# Nanobody variants against a Cytophagales response regulatory domain

The most distinctive residue of this site is a tyrosine on the target's first long helix, a broad aromatic surface with lysines on the same helix before and after it. The target is the response regulatory domain-containing protein from Cytophagales, and the binder is a nanobody (VHH). Domains of this family typically switch state when a conserved aspartate is phosphorylated. Every structure and every reported effect here was computed by a structure prediction model and its interface score; nothing was measured.

Target sequence: MSAKYQHILVVDDDKTFIYLNYKLLSKITGCKKILLKMSGVTALQYLEECDQAQDFPDLISMDWNMPLGNGNDFLEEYSKKFYQKYPGTKVVIISGVTSEIQSEHIKKYEFVIGFLPKPVNEQTLASVIL

Starting nanobody sequence: QVQLVESGGGLVQAGGSLRLSCAASGRTAKISNIGWFRQAQGKEREFVATINLKRGRTYYTNSVKGRFTISRDDATNTVYLQMNSLKPEDTAIYYCAAFTDNDFSSLNGGELPPYWGQGTQVTVSS

This is the structural model for those sequences.
Amino acid sequence: MSAKYQHILVVDDDKTFIYLNYKLLSKITGCKKILLKMSGVTALQYLEECDQAQDFPDLISMDWNMPLGNGNDFLEEYSKKFYQKYPGTKVVIISGVTSEIQSEHIKKYEFVIGFLPKPVNEQTLASVIL
Amino acid sequence: QVQLVESGGGLVQAGGSLRLSCAASGRTAKISNIGWFRQAQGKEREFVATINLKRGRTYYTNSVKGRFTISRDDATNTVYLQMNSLKPEDTAIYYCAAFTDNDFSSLNGGELPPYWGQGTQVTVSS
């Protein structure tokens, strides 16, 4: 088990994939604190609570395309509100769309460490986060 | 409580087709997703396909894209997996899985989603 991640947030509005990501991250990292949010809005609310509690995620795994906004809006708000205070937190983006269109977002935000297609597999996810 | 019954498995030659059925009963109005998973002998259970029942969106693992199609019949609460161009590596026990609206929002104890069926064997001979 890795001690690298002690608090993970997973954001995806699809219950099959949030389940799959939960199981995969639990297996790869051994992290016991994996929180699940079904929208960008509830994810940002959770991060505000984490900031107030001084217990902020080490890793955020999030779906790029969610019904109430896309991942770009989340990344922009995250960058403004949280990145300066939590520069060690890393973000992995997962998308049902091919990765070539979205690969440029890795370069724009230093905290984004990967942009992976759905469904994500163990080897690919581990190569990015470990 | 949700109950799932798979059917339609069997023995088929490579290149052939099968259609699996997953009939749901119980509190089916709470089901948001139904998916198919499979487990080959000596391997871990793996994701195959899923359908979001509210939005109709479907997803497939890469090895089955273009060969398998998941669909639904709302009138009978049944989800189908049409499997074409079958290969020996598709041999497995196929499980239906159901996810409900209430899972994950209140963690703590109890049974982790999904609800599982009992499985149906698919054997593809060369």
């Amino acid at each position: 088990m890795s001690a690298k991640y002690q608090h993970i947030l997973v954001v995806d509005d699809d219950k099959t994939f949030i389940y799959l990501n939960y199981k995969l991250l639990s297996k790869i990292t051994g992290c016991k604190k994996i929180l699940l949010k079904m929208s960008g809005v509830t994810a940002l609310q959770y991060l505000e609570e984490c900031d107030q509690a001084q217990d902020f995620p080490d890793l955020i795994s999030m779906d790029w395309n969610m019904p109430l906004g896309n991942g770009n809006d989340f990344l922009e708000e995250y960058s403004k509100k949280f990145y300066q205070k939590y520069p060690g937190t890393k973000v992995v983006i997962i998308s049902g769309v091919t990765s070539e269109i979205q690969s440029e977002h890795i370069k724009k935000y230093e905290f984004v460490i990967g942009f992976l297609p759905k469904p994500v597999n163990e080897q690919t996810l581990a190569s990015v986060i470990l | 409580q949700v109950q799932l019954v798979e059917s339609g498995g069997g023995l088929v030659q490579a290149g052939g087709s099968l259609r699996l059925s997953c009939a749901a009963s119980g509190r089916t109005a709470k089901i948001s997703n139904i998916g198919w998973f499979r487990q080959a002998q000596g391997k871990e259970r793996e994701f195959v396909a899923t359908i979001n029942l509210k939005r109709g969106r479907t997803y497939y693992t890469n090895s089955v894209k273009g060969r398998f199609t998941i669909s639904r019949d709302d009138a009978t609460n049944t989800v189908y997996l049409q499997m074409n161009s079958l290969k020996p590596e598709d041999t497995a026990i196929y499980y239906c899985a159901a996810f409900t609206d209430n899972d994950f929002s209140s963690l703590n104890g109890g049974e982790l989603p999904p609800y599982w069926g009992q499985g149906t064997q698919v054997t593809v001979s060369s």

Residues are numbered sequentially along each chain as shown, not by an antibody scheme. The tyrosine is the target's Tyr19. In the starting model, the nanobody's Phe37, Phe99, Phe104 and Pro114 packed against it. Around them, framework Glu44 paired with the target's Lys27, while Asn33 in CDR1 and Thr50 in CDR2 hydrogen-bonded near the start of the helix. Each variant below was built on the template, meaning the best design so far, and compared with it.

## Pro113Glu

Position 113 lies late in CDR3. The template's proline only grazed the target's Tyr19 and offered no charge to the lysines nearby. With glutamate there, the nanobody was predicted to bind better, and the swap was carried into the template. Glu113 packed on Tyr19 and formed a salt bridge with the target's Lys23, while Asp101 lost a backbone hydrogen bond to Lys15. The likely gain was charge pairing: an acidic side chain suits a site edged with lysines.

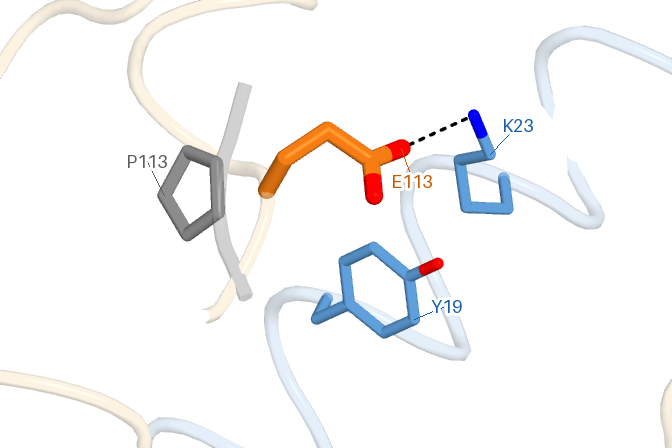
Close-up of Pro113Glu with the target's Tyr19 and Lys23; the old side chain is gray, the new one orange and the target's residues blue. Only one of the repeated predictions is pictured each time, with dashes for its possible hydrogen bonds; the text follows the consensus of the predictions, so the two can differ.

## Ser105Asp

Ser105, in the middle of CDR3, packed against the target's Lys37. The swap put an acid near that lysine. Predicted binding was essentially unchanged, so the template kept serine. Asp105 made only slight contact with Lys37, and no salt bridge appeared. Opposite charge probably helps little unless the two side chains actually meet.

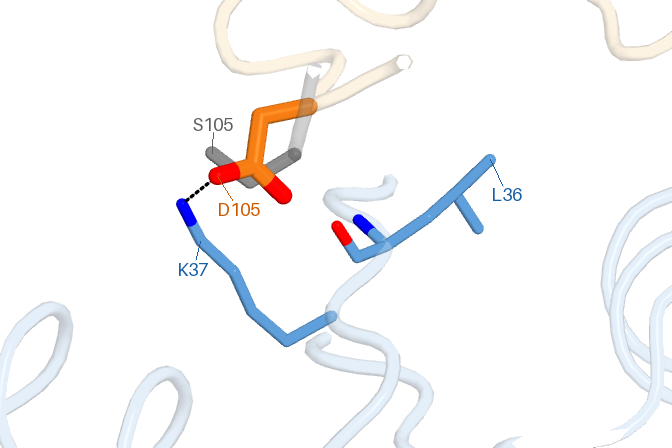
Close-up of Ser105Asp with the target's Leu36 and Lys37.

## Asn102Thr

Asn102, also in CDR3, lightly brushed the target's Lys15. Threonine is similar in size and still polar, but branched. The variant ranked about level with the template, which was left as it was. The backbone of Thr102 now hydrogen-bonded to Lys15. Because the backbone made that contact, the identity of the side chain may matter little here.

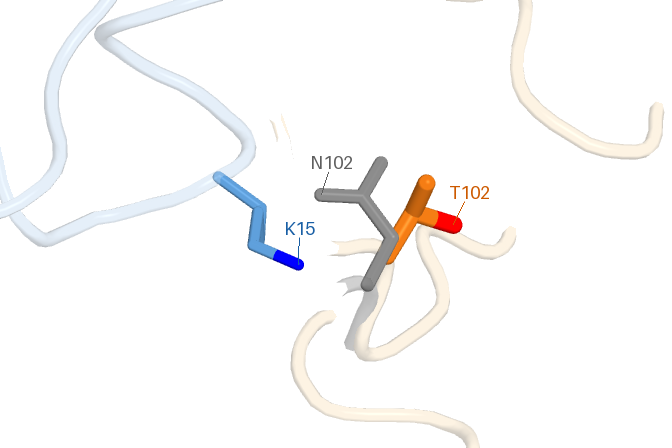
Close-up of Asn102Thr with the target's Lys15.

## Pro114Trp

Pro114, next to the new glutamate, packed on the target's Tyr19. Tryptophan offered a much larger aromatic surface at the same place. This variant was expected to be a weaker binder, and proline stayed. Trp114 did pack on both Thr16 and Tyr19. Asn33 gained packing on Lys15, and the backbones of Gly109 and Gly110 gained hydrogen bonds to Ile34 and Tyr22. However, Phe99 lost its packing on Thr16, and Glu113 lost both Tyr19 and its salt bridge with Lys23. The bulky ring probably cost more in its neighbors' contacts than it added.

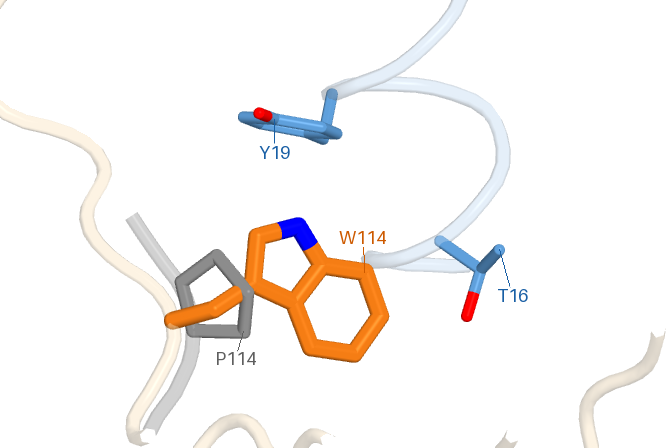
Close-up of Pro114Trp with the target's Thr16 and Tyr19.

## Tyr59Arg, Asn102Val, Leu112Tyr and Pro114Tyr

Four swaps came together here. Tyr59 in CDR2 packed on the target's Phe17 and Lys118. In CDR3, Asn102 touched Lys15 lightly, Leu112 packed on Tyr22 and Leu36, and Pro114 packed on Tyr19. The variant ranked far worse and was set aside. The model settled on no reliable placement for any of the four new side chains, so there are no new contacts to interpret. Arginine near Lys118 would bring like charges together, which may have hurt, but the four effects cannot be separated.

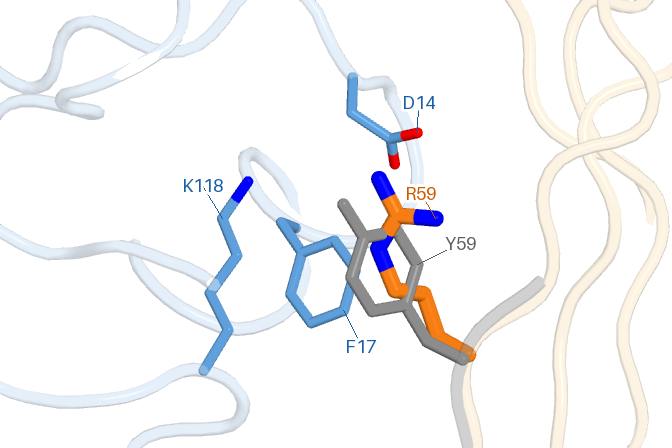
Close-up of Tyr59Arg, with the variant laid onto the earlier design's pose, and the target's Asp14, Phe17 and Lys118.

## Leu53Phe and Leu107Asp

Leu53 in CDR2 had no lasting contact with the target. Leu107 in CDR3 only skimmed Ile34 and Leu36. One swap enlarged a greasy side chain; the other replaced one with an acid. Together they were predicted to bind better, and both entered the template. Yet Phe53 still had no steady contact, and Asp107 touched only the edges of Ile34 and Leu35. These contacts do not explain the gain, and the pair leaves it unclear which swap was responsible. A charged side chain may simply suit the loosely covered position 107 better than an oily one.

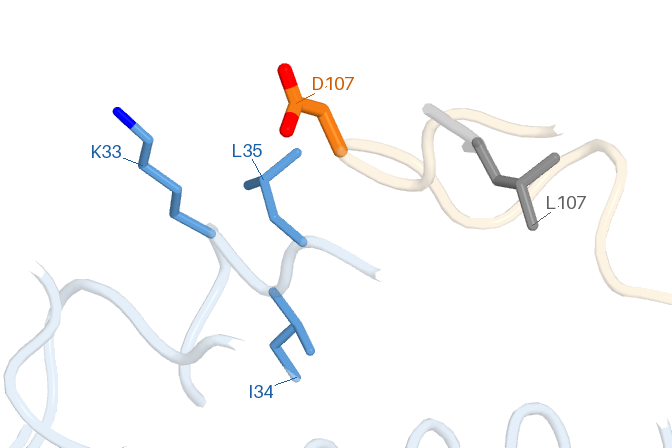
Close-up of Leu107Asp, with the old binder laid onto the new pose, and the target's Lys33, Ile34 and Leu35.

## Asp101Lys and Phe104Met

Asp101 in CDR3 touched the target's Lys15 slightly. Phe104, in the same loop, packed on Lys15, Ile18, Leu36 and Met38. The variant made the first side chain basic and the second flexible and non-aromatic. Predicted binding held steady, and the template did not change. Lys101 had no steady contact and Met104 only grazed Lys15, while Tyr59 gained packing on Lys118. That gain may have offset some of the lost packing, though the paired swaps leave this uncertain.

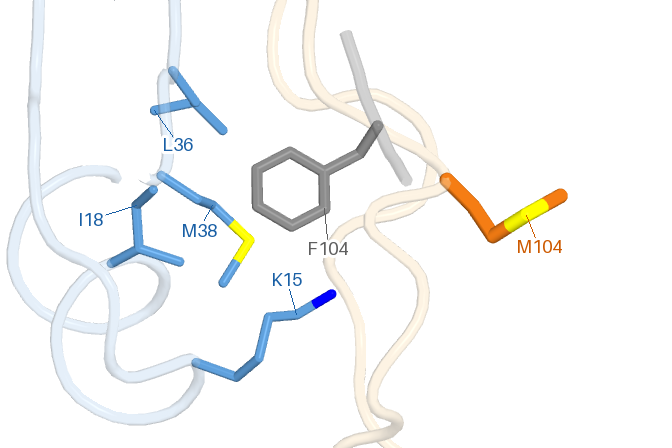
Close-up of Phe104Met with the target's Lys15, Ile18, Leu36 and Met38.

## Asp107Asn

This swap removed the charge from Asp107, which lightly touched the target's Ile34 and Leu35, while keeping its size and polarity. The result was a near tie, and aspartate stayed. Asn107 made only slight contact with Ile34. With so little contact before or after, the negative charge itself is probably not essential here.

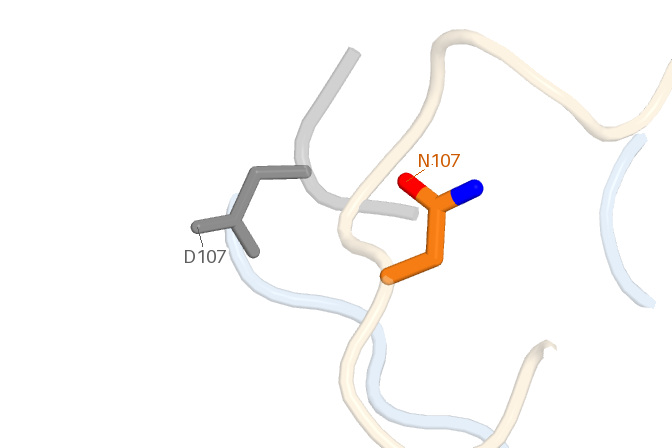
Close-up of Asp107Asn, with the old binder laid onto the new pose; no target residue is close enough to be drawn.

## Asn108Gly

Asn108, beside it in CDR3, had no steady contact with the target. Glycine removed its side chain altogether. The variant ranked no differently from the template, which kept asparagine. Gly108 came into slight contact with Tyr22, Ile34 and Leu36. Tyr59 gained packing on Lys118, and Leu112 gained packing on Ile18 and Tyr19. Why these additions brought no predicted benefit is not clear from the contacts.

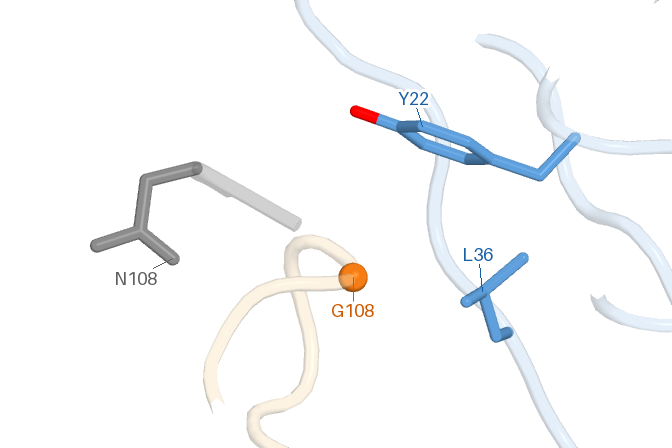
Close-up of Asn108Gly, with the old binder laid onto the new pose, and the target's Tyr22 and Leu36.

## Asn102Thr on the updated template

The same swap was tried again now that the template carried Glu113, Phe53 and Asp107. In this version, the backbone of Asn102 already hydrogen-bonded to the target's Lys15. Predicted binding was again unchanged, and asparagine remained. Thr102 kept the backbone hydrogen bond, and Tyr59 gained packing on Lys118. A contact made by the backbone can survive a change of side chain, which fits the tie.

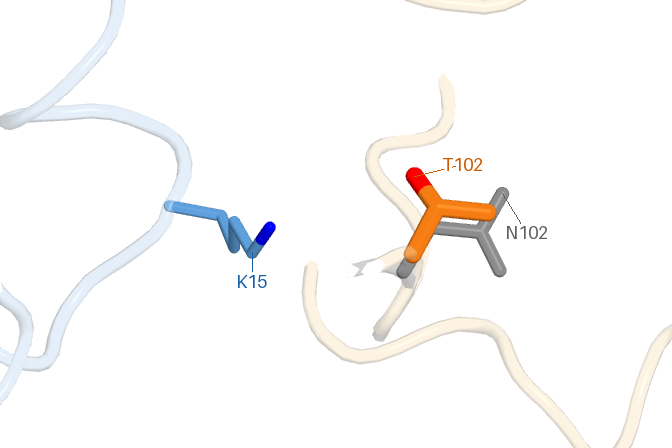
Close-up of Asn102Thr with the target's Lys15.

## Phe99Lys and Ser106Met

Phe99 in CDR3 packed on the target's Lys15, Thr16 and Tyr19. Ser106, farther along the loop, lightly touched Tyr22, Ile34, Leu35 and Leu36. The swaps exchanged an aromatic ring for a positive charge and a small polar residue for a longer greasy one. The variant was expected to be a far weaker binder and was dropped. Neither new side chain was placed with confidence. Losing the ring beside Tyr19 and adding positive charge near Lys15 is a plausible cause, but Ser106Met may have contributed.

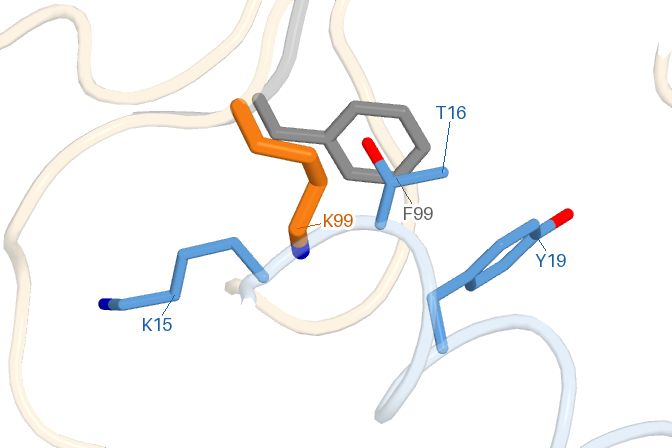
Close-up of Phe99Lys with the target's Lys15, Thr16 and Tyr19.

## Asn102Ser

Serine is smaller than asparagine but still polar. The residue it replaced met the target's Lys15 through a backbone hydrogen bond. The variant and the template ranked about equal, so asparagine was retained. Ser102 made the same backbone hydrogen bond, again suggesting that the side chain has limited influence here.

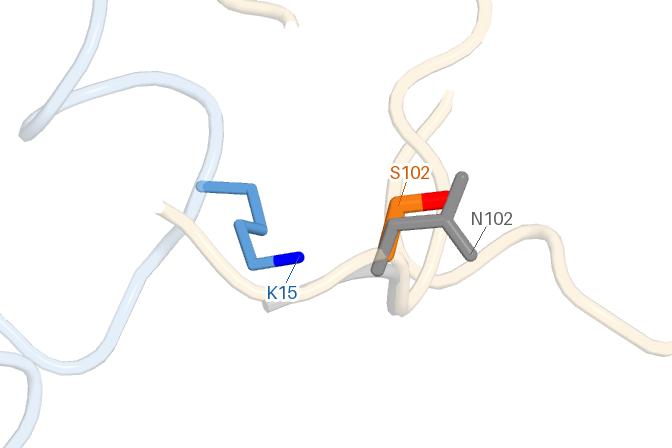
Close-up of Asn102Ser with the target's Lys15.

## Asn33Ser, Ile34Met, Thr100Val and Ser105Asp

In CDR1, Asn33 hydrogen-bonded to the target's Asp14 and Thr16, while Ile34 had no steady contact. In CDR3, the backbone of Thr100 hydrogen-bonded to Lys15, and Ser105 had no steady contact in this template. The four swaps together ranked better, and all were carried forward. Ser33 kept only the hydrogen bond to Thr16, and Val100 kept the backbone bond to Lys15. Met34 and Asp105 still had no steady contact. Tyr59 gained packing on Gly96 and Lys118, and Leu112 on Ile18, while Phe47 lost Thr16. The wider packing may explain the improvement, but no single swap can be credited.

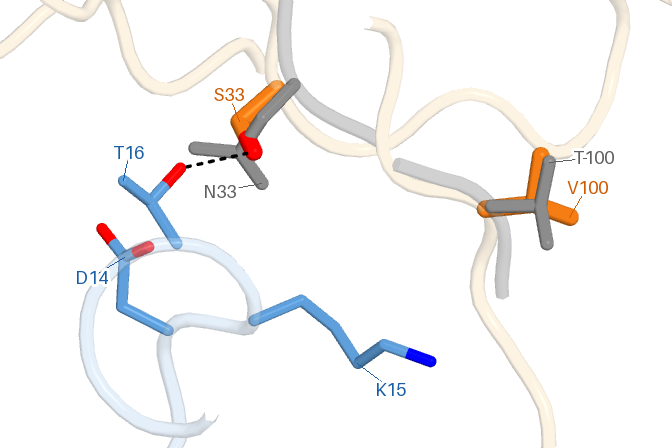
Close-up of Asn33Ser and Thr100Val with the target's Asp14, Lys15 and Thr16.

## Ser33Gln, Tyr59His, Val100Glu and Asp107Ile

The template's Ser33 hydrogen-bonded to the target's Thr16, and Tyr59 packed on Phe17, Gly96 and Lys118. Val100 made its backbone bond to Lys15, and Asp107 barely met Leu35. With all four replaced, predicted binding was greatly reduced, and the template stood. Gln33 gained contacts: hydrogen bonds to Asp14, Thr16 and the backbone of Lys15, plus packing on Lys15. But His59 packed only on Phe17, Glu100 lost the backbone bond, and Ile107 merely skimmed Ile34 and Leu36. Elsewhere, Asn52 lost its hydrogen bond to Asp14. The extra polar contacts at position 33 evidently did not offset the combined losses, whose shares remain unknown.

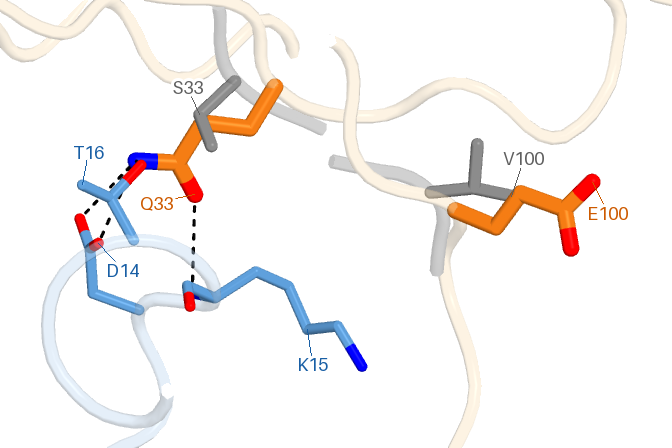
Close-up of Ser33Gln and Val100Glu with the target's Asp14, Lys15 and Thr16.

## Ala29Ser, Lys30Ser, Arg55Ser and Phe104Asp

Ala29 and Lys30 in CDR1 had no steady contact. Arg55 in CDR2 lightly touched the target's Asp13 and Asn65, and Phe104 packed on Lys15, Ile18 and Leu36. The variant was predicted to bind about as well as the template, which was not altered. None of the four new residues had steady contact, and Val100 lost its backbone bond to Lys15. The contacts do not explain how so much was lost without a penalty; a compensating effect within the group is possible.

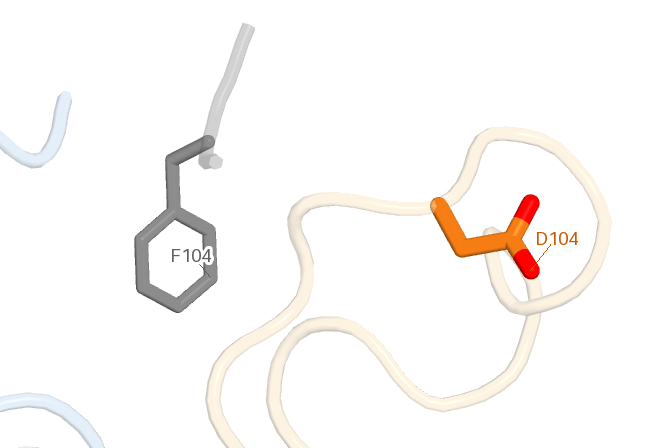
Close-up of Phe104Asp, with the old binder laid onto the new pose; no target residue is close enough to be drawn.

## Tyr59Glu and Asp101His

Tyr59 packed on the target's Phe17, Gly96 and Lys118, and Asp101 lightly touched Lys15. The variant exchanged the aromatic ring for an acid and the acid for a histidine. It ranked worse, and neither swap was kept. Glu59 packed on Phe17 alone, despite the opposite charge of Lys118; His101 still only brushed Lys15. Lost aromatic packing at position 59 is the likelier reason, though the swaps were not tested apart.

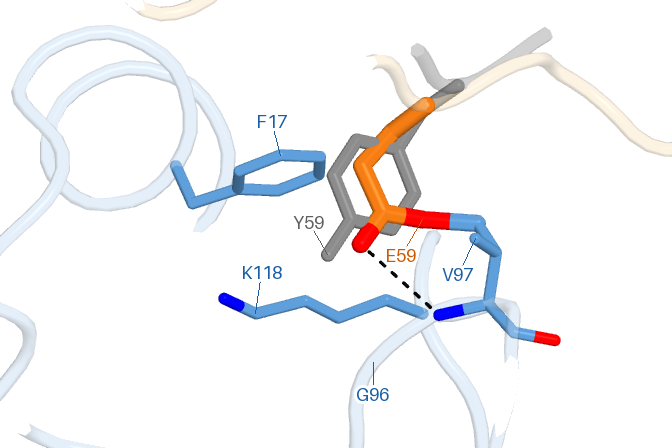
Close-up of Tyr59Glu with the target's Phe17, Gly96, Val97 and Lys118.

## Asp101Ser, Ser106Thr, Glu111Asp and Leu112Phe

All four positions lie in CDR3. Asp101 and Glu111 touched the target's Lys15 slightly, Ser106 touched Leu35, and Leu112 packed on Ile18, Tyr19 and Tyr22. Predicted binding was reduced, and the template was kept. Phe112 gained Leu36 but lost Ile18. Ser101 and Thr106 made only slight contacts, Asp111 made none that lasted, and Glu113 lost its packing on Tyr19. The larger ring at 112 may have disturbed a good fit, but the grouped swaps leave that open.

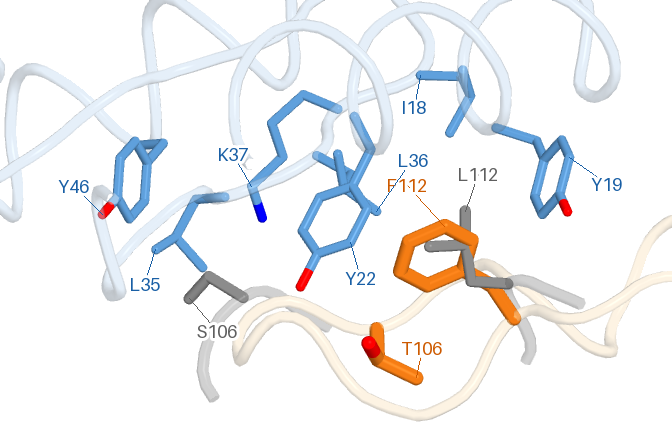
Close-up of Leu112Phe and Ser106Thr with the target's Ile18, Tyr19, Tyr22, Leu35, Leu36, Lys37 and Tyr46.

## Tyr59His, Ser106Tyr, Asp107Gln and Glu113Pro

Tyr59 packed on the target's Phe17, Gly96 and Lys118. Ser106 and Asp107 each touched Leu35 lightly, while Glu113 packed on Tyr19 and held its salt bridge with Lys23. The variant ranked far worse and was not adopted. His59 kept Phe17 and Lys118, Tyr106 packed on Ile18 and Leu36, and Gln107 packed on Leu35. Pro113 had no steady contact, and Leu112 lost Ile18. Losing the charge pair with Lys23 probably contributed, but the other swaps may have too.

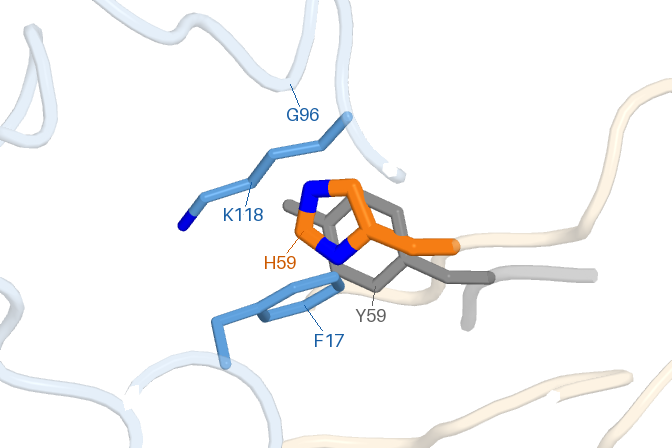
Close-up of Tyr59His with the target's Phe17, Gly96 and Lys118.

## The best design

The overall best was the template formed by Asn33Ser, Ile34Met, Thr100Val and Ser105Asp on top of Pro113Glu, Leu53Phe and Leu107Asp. It was predicted to bind far better than the starting nanobody, with a confidently modelled interface.

Best nanobody sequence: QVQLVESGGGLVQAGGSLRLSCAASGRTAKISSMGWFRQAQGKEREFVATINFKRGRTYYTNSVKGRFTISRDDATNTVYLQMNSLKPEDTAIYYCAAFVDNDFDSDNGGELEPYWGQGTQVTVSS

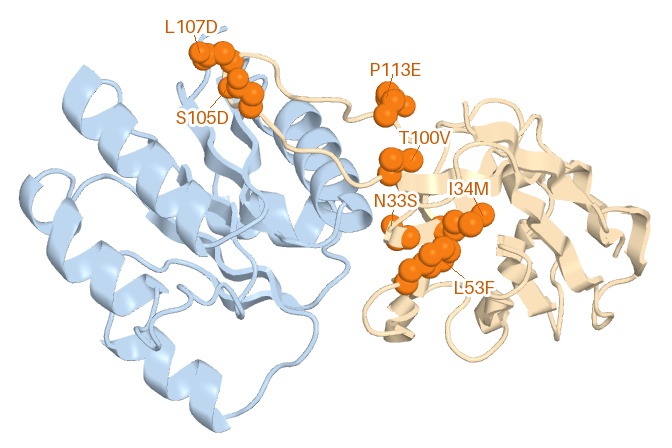
The whole final complex, with the target pale blue, the binder pale orange and the side chains that differ from the start shown as orange spheres.

## What this target wants from a binder

The predictions favor an aromatic and greasy core over the target's Tyr19, edged by acids that meet its lysines. The clearest lesson is at position 113, where glutamate alone improved predicted binding and paired with Lys23. Framework Glu44 made a similar pair with Lys27, though it was never varied.

Position 59 favors tyrosine, which covers Phe17, Gly96 and Lys118; arginine, histidine and glutamate all appeared in weaker-ranked variants, always alongside other swaps. Phenylalanine at 99 and leucine at 112 also look worth keeping, with the same caution. Position 114 favors compact proline: tryptophan alone ranked worse.

Other positions seem more forgiving. Asparagine, threonine and serine performed alike at 102, and aspartate and asparagine at 107. Phe104 made broad contacts, yet its replacements within groups brought no predicted loss. Near the start of the helix, a small polar residue at 33 is sufficient in the best model, and more hydrogen bonds there did not rescue a poor combination.

The predictions advise against placing positive charge beside Lys15 or Lys118, bulk that disturbs Glu113, and judging a swap by its own new contacts without checking what its neighbors lose.